The surface this nanobody covers on its target, a YceI-like domain-containing protein from Actinomycetes, takes in a glycine-rich turn, the strands on either side of it, and neighboring loops bearing hydrophobic side chains. All structures and binding outcomes here come from computer prediction rather than measurement.

Target sequence: MNVDGTWQLTMLTGGGEETVELVLRSAGETLNGTFDGRPISEGELRGAEVTFTASITSPLKAKIKCAAALDGDAMRGEAKAIFLTVPFTATRMPTPGNPS

Starting nanobody: QVQLQESGGGLVQAGGSLRLSCAASGTDFAFSTPGWYRQAPGKERELVASIDFGGRTKYADSVKGRFTISRDNAKNTVYLQMNSLKPEDTAVYYCAVLAYGFLNPGIEKFYWGQGTQVTVSS

Numbering runs sequentially along each chain, not by an antibody scheme. Each round mutates the current lead, initially the starting nanobody, and is judged against it.

In CDR3, Phe102 packs against target Met11, Thr13 and Ile56, and Leu103 against target Met11, Glu18, Val20 and Phe35. Pro105 grazes target Ser58, while Ile107 rests on target Gly15 and Glu18. Can I order F102P/L103W/P105A/I107R without worrying about losing binding?

No, predicted binding drops, and the variant has no reliable placement. Proline cannot donate a backbone hydrogen bond and tryptophan needs more room than leucine, so either might disturb the fit, but no one mutation can be blamed.

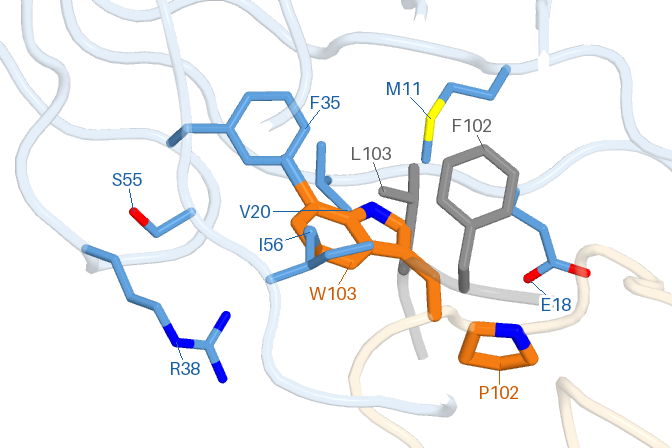
L103W and F102P near target Met11, Glu18, Val20 and Phe35, with old side chains gray, new ones orange and target residues blue. Only one of the repeated predictions is pictured each time, with dashes for its possible hydrogen bonds; some don't hold up in repeat predictions, and the text doesn't count them.

Suppose someone swaps in F31Y/F102L/L103Y/I107V, changing three of those CDR3 contacts along with CDR1's Phe31, which lies against target Ile56, Pro59, Leu60 and Ile82. Is that an upgrade?

No, it is a predicted downgrade, with the binding geometry left uncertain. The tyrosines may bring hydroxyls into greasy surroundings, though their effects are not separated from the rest.

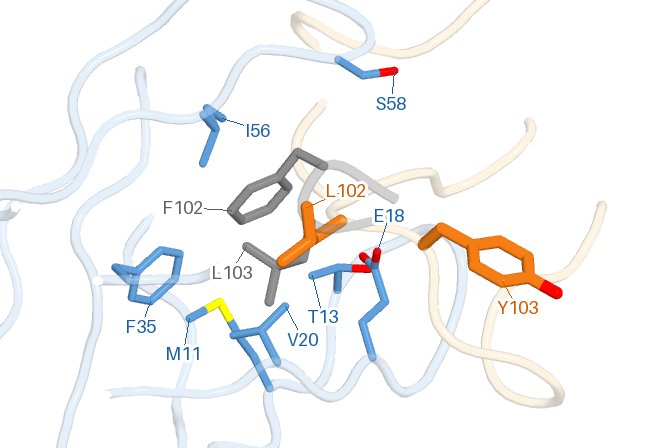
L103Y and F102L overlaid on the earlier design's pose, near target Met11, Val20, Phe35 and Ile56.

Gly101 in CDR3 only brushes target Thr13, Gly15, Glu18, Ser58 and Pro59. Does G101F damage the interface?

Yes, modelled binding suffers, and no convincing complex emerges. Light contact with so many neighbors may signal a tight passage with no room for a ring.

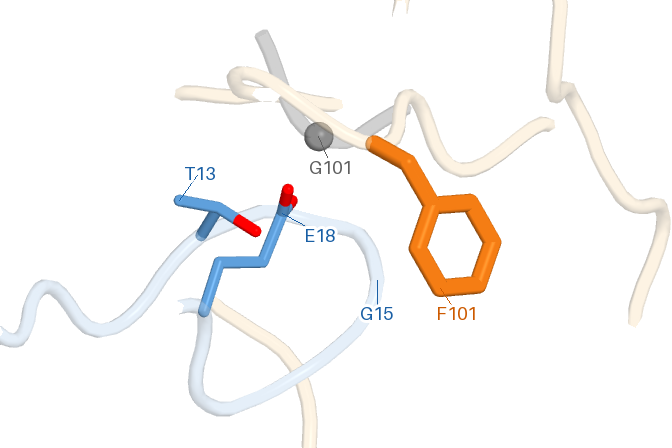
G101F beside target Thr13, Gly15 and Glu18.

CDR1's Asp28 packs against target Ile82, Phe83 and Leu84 and hydrogen-bonds to their backbone. In CDR3, Lys109 touches target Gly15, while Gly101 and Phe102 sit by target Thr13. Is D28W/G101Y/F102S/K109H better, worse or a tie?

Worse, by prediction, and it finds no dependable pose. Another ring at 101 and the loss of hydrophobic bulk at 102 are both plausible causes.

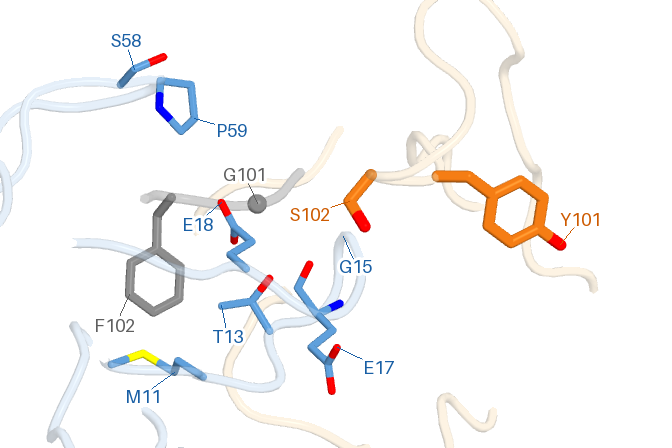
F102S and G101Y superimposed on the earlier design's pose, near target Met11, Thr13, Gly15 and Glu18.

Tyr100 in CDR3 leans on target Pro59, and Gly101 skims the same residue. Can I order Y100F/G101A and expect to keep binding?

No, computed binding falls, with no trustworthy docking. The missing hydroxyl could matter, but every variant that gives position 101 a side chain has lost ground, suggesting that even a methyl may be unwelcome.

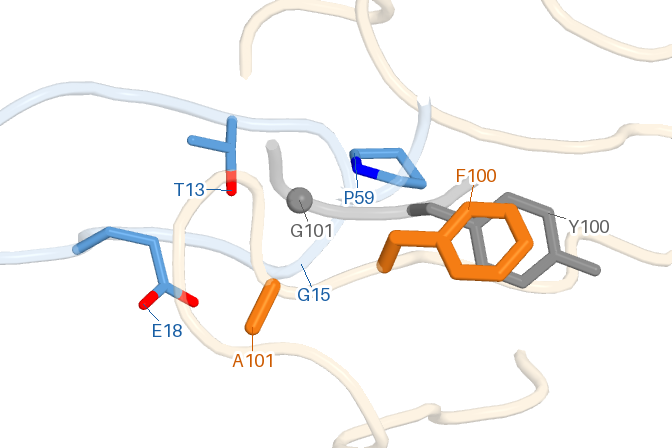
Y100F and G101A with target Thr13, Gly15, Glu18 and Pro59.

Suppose D28M goes in alone, giving up the aspartate's hydrogen bonds to the backbone of target Ile82, Phe83 and Leu84. Would that be an upgrade?

Yes, a predicted upgrade, and it becomes the current lead. Met28 settles against target Gly14 and Val86. Binder Phe31 and Phe102 gain target Leu84, and Tyr100 makes a backbone hydrogen bond with target Gly15, although Ala30 loses target Ile82 and Phe83, and Phe31 loses target Ile56. Trading a charge for a flexible hydrophobic chain apparently lets the nanobody reseat itself.

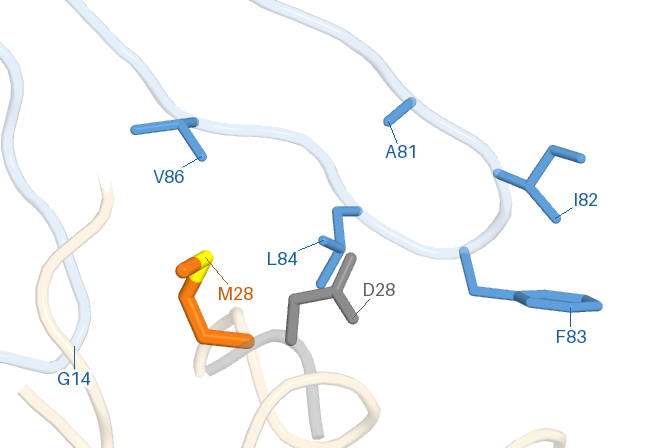
D28M among target Gly14, Ile82, Phe83, Leu84 and Val86.

Phe102 now packs against target Thr13, Ile56, Ile64, Leu84 and Val86, with a backbone hydrogen bond to target Glu18. Does F102W harm the interface?

No, predicted binding holds about level, so the current lead stays. Tryptophan keeps those contacts and adds target Met11, while a hydrogen bond from Gly101 to target Ser58 replaces Pro105's packing there. The site seems to accept extra bulk without rewarding it.

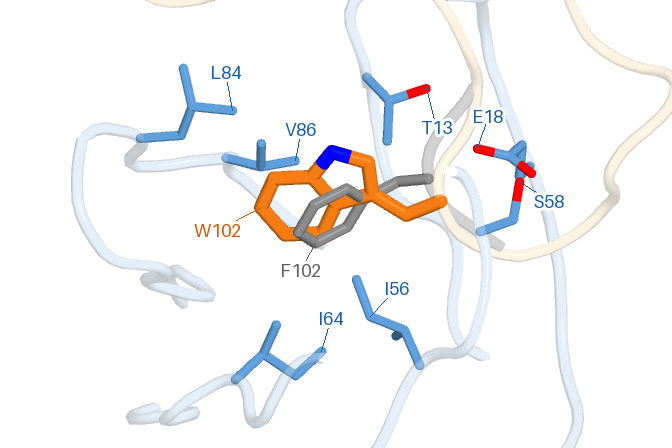
F102W surrounded by target Thr13, Ile56, Ile64, Leu84 and Val86.

F102I puts a smaller, branched side chain where the phenyl ring meets those same target residues. Which tag fits: better, worse or tie?

Better, as modelled, and the mutation is carried forward. Ile102 packs against target Met11, Ile56 and Leu60 and keeps the backbone bond to target Glu18. Leu103 also reaches target Ile56, and Ala30 regains target Phe83. Shape probably matters more than size here, with isoleucine letting its neighbors close in.

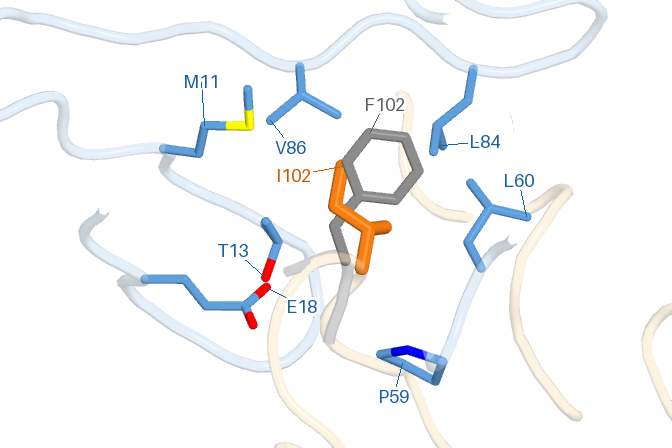
F102I near target Met11, Thr13, Glu18 and Leu60.

Glu108 in CDR3 makes only glancing contact with target Gly15. Can I order the charge reversal E108K without risking binding?

Yes, binding is predicted to hold steady, and the current lead is unchanged. Lysine touches target Gly15 just as lightly. Ile107 gains target Gly16 while Met28 loses target Gly14. Charge at 108 appears to count for little on its own.

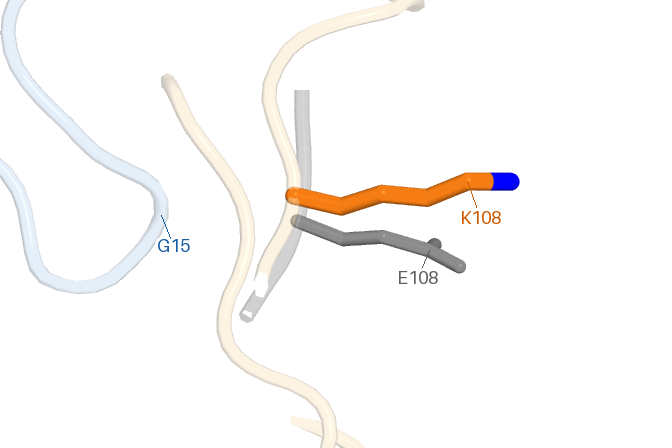
E108K next to target Gly15.

Suppose someone introduces Y100R, at the residue whose backbone hydrogen-bonds to the backbone of target Gly15. Does binding get an upgrade?

No, the prediction is a severe downgrade, without a credible bound arrangement. Arginine could make the same backbone bond, so the tyrosine side chain probably contributes something else, perhaps support for the CDR3 loop.

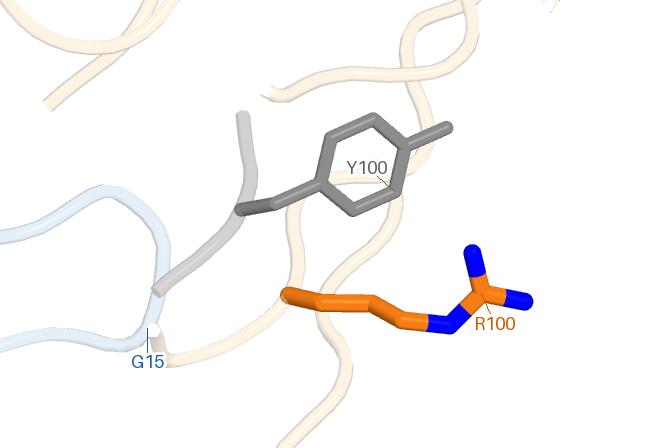
Y100R beside target Gly15.

Ala30 in CDR1 touches target Phe83. Would A30W damage the interface?

No, computed binding stays about the same, and the current lead remains. Trp30 spans target Leu60 and Phe83 and hydrogen-bonds to the latter's backbone. Ile102 exchanges target Met11 for Thr13, and Met28 loses target Gly14, so gains and losses may cancel.

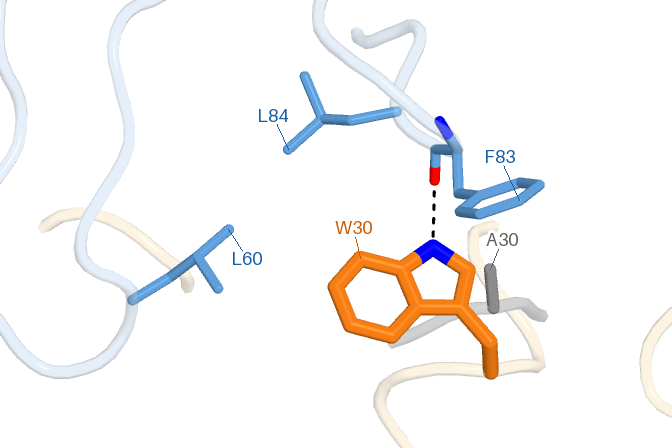
A30W with target Leu60, Phe83 and Leu84.

Ala30 still sits on target Phe83. In CDR3, Gly106 has no lasting target contact, Ile107 packs against target Gly15 and Glu18, and Glu108 grazes target Gly15. Is A30W/G106D/I107T/E108K better, worse or a tie?

Better, in the prediction, and all four mutations join the current lead. Trp30 repeats its contacts from the previous round, and Asp106 has no steady partner. Thr107 packs against target Gly15, Gly16 and Glu18 and hydrogen-bonds to Glu18, while Asn104 loses a bond to that glutamate. Lys108 pairs backbone to backbone with target Gly15. Since A30W and E108K each tied alone, a polar threonine beside the glutamate is an attractive explanation, but Asp106 or the combination could be responsible.

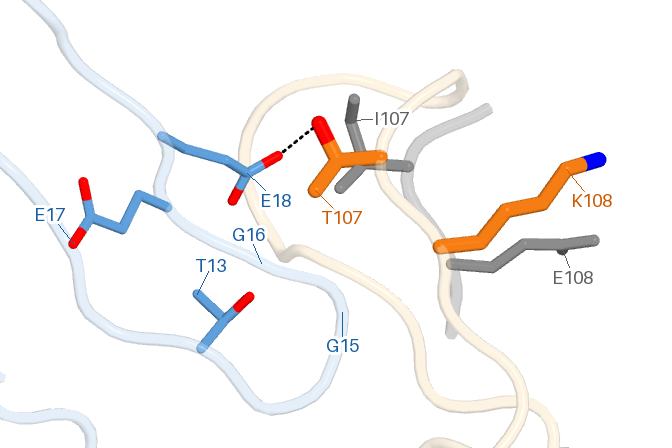
I107T and E108K along target Gly15, Gly16, Glu17 and Glu18.

Leu103 nestles among target Met11, Glu18, Val20, Phe35 and Ile56, and its backbone hydrogen-bonds to Glu18. Can I order L103E without worrying about binding?

No, predicted binding drops sharply, and no well-defined complex is found. A carboxylate would likely be stripped of water in this hydrophobic patch and repelled by target Glu18.

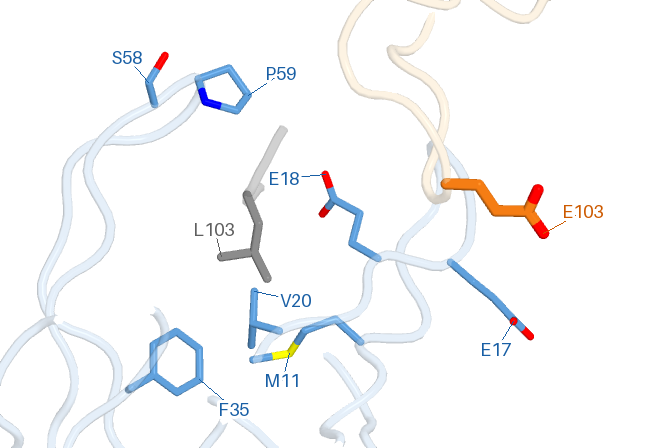
L103E laid onto the earlier design's pose, near target Met11, Glu18, Val20 and Phe35.

Suppose Y100T places a small, uncharged residue where Tyr100 bonds to the backbone of target Gly15. Is it an upgrade?

No, it is modelled as a large downgrade. Thr100 only skims target Thr13 and Gly15, and the hydrogen bond is gone. Ile102 also loses target Ile56 and Leu60, and Pro105 loses target Pro59. Together with the arginine result, this suggests that tyrosine holds the loop in a shape its neighbors depend on.

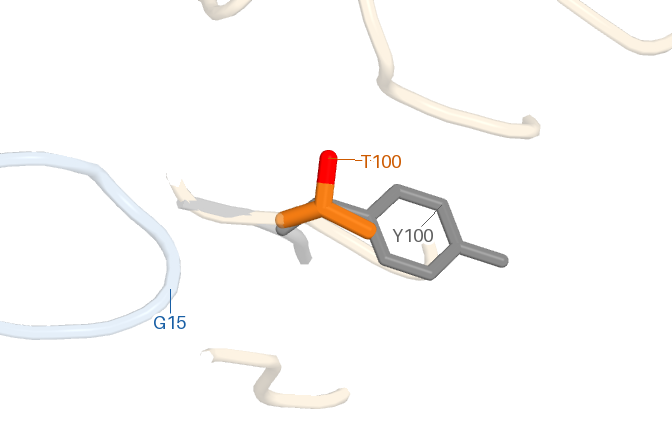
Y100T next to target Gly15.

In CDR1, Met28 now rests on target Leu84, and Phe31 on target Pro59 and Leu60. Does M28F/F31W hurt the interface?

No, it is predicted to benefit binding, and the pair enters the current lead. Phe28 lies against target Gly14, while Trp31 keeps target Pro59 and Leu60 and extends to Leu84. Glycine leaves flat backbone exposed for a ring to cover, and tryptophan can bridge more hydrophobic surface. Either or both may explain the gain.

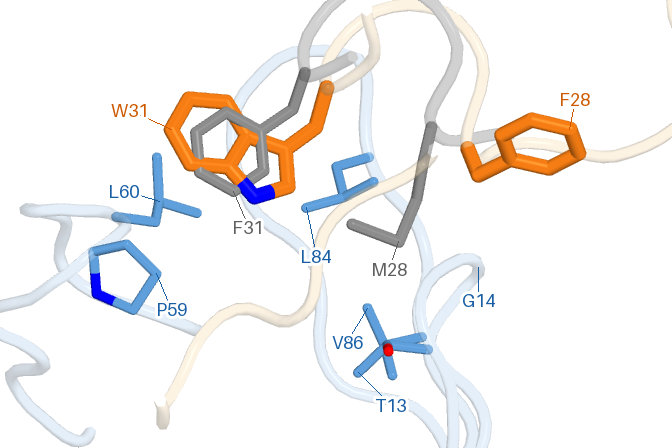
F31W and M28F near target Gly14, Pro59, Leu60 and Leu84.

Lys108 meets target Gly15 through a backbone hydrogen bond. How would you tag K108G: better, worse or tie?

Worse, and by a wide predicted margin. The bond survives, Leu103 gains contact with target Met11, and Trp31 loses target Leu84, which hardly explains so large a fall. Because glutamate and lysine performed alike earlier, glycine may simply make the loop too flexible.

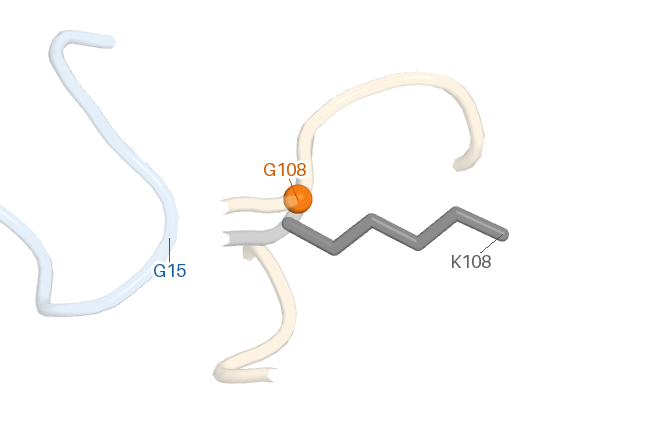
K108G beside target Gly15.

Trp30 covers target Leu60 and Phe83. Can I order W30E without giving up binding?

Yes, expected binding is about the same, and the current lead keeps its tryptophan. Glu30 retains target Phe83 but loses Leu60. Alanine and glutamate have each tied with tryptophan, suggesting a forgiving position at the interface's edge.

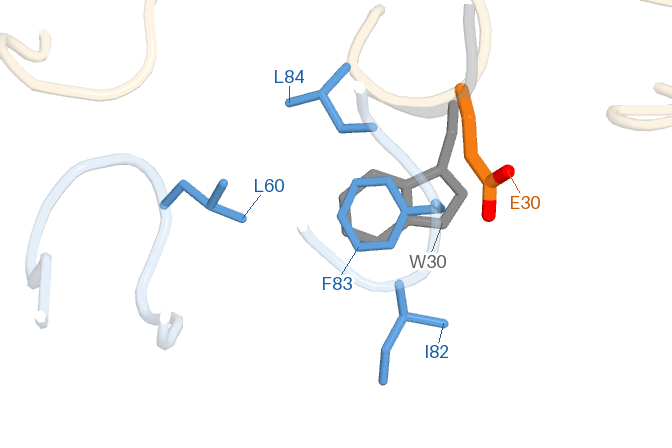
W30E near target Leu60, Ile82, Phe83 and Leu84.

The best design overall is therefore the one reached with M28F/F31W. It differs from the start by D28F/A30W/F31W/F102I/G106D/I107T/E108K and is predicted to bind far better, with a confidently modelled interface.

Final nanobody: QVQLQESGGGLVQAGGSLRLSCAASGTFFWWSTPGWYRQAPGKERELVASIDFGGRTKYADSVKGRFTISRDNAKNTVYLQMNSLKPEDTAVYYCAVLAYGILNPDTKKFYWGQGTQVTVSS

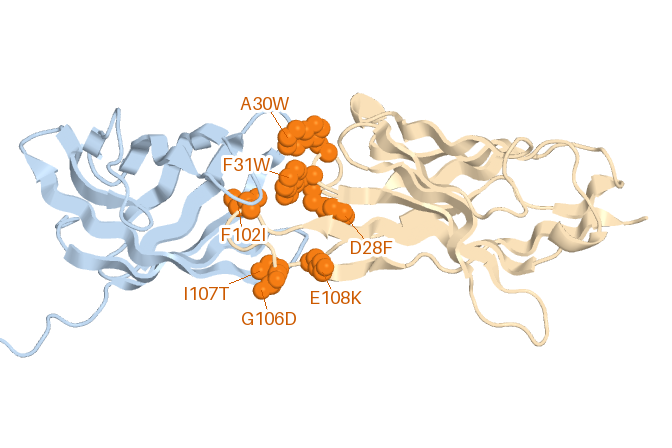
The whole final complex, with the target pale blue, the nanobody pale orange and side chains that differ from the start as orange spheres.

For this target, the predictions favor a CDR3 that follows the glycine-rich turn with backbone hydrogen bonds: binder positions 100 and 108 to target Gly15, and 102 through 104 to target Glu18. They favor tyrosine at 100, glycine at 101, and a non-glycine residue at 108, where either charge is tolerated. Hydrophobic packing comes from isoleucine at 102, against target Ile56 and Leu60, and leucine at 103, against target Val20, Phe35 and Ile56. Threonine at 107 appears to suit target Glu18, though it was never tested alone.

In CDR1, the predictions prefer a hydrophobic residue to aspartate at 28. The best pairing puts phenylalanine there, over target Gly14, and tryptophan at 31, across target Pro59, Leu60 and Leu84, while position 30 leaves room for choice. They argue against bulk at 101, a negative charge at 103, arginine or threonine at 100, and glycine at 108, even where a residue's visible contacts are slight or involve only its backbone.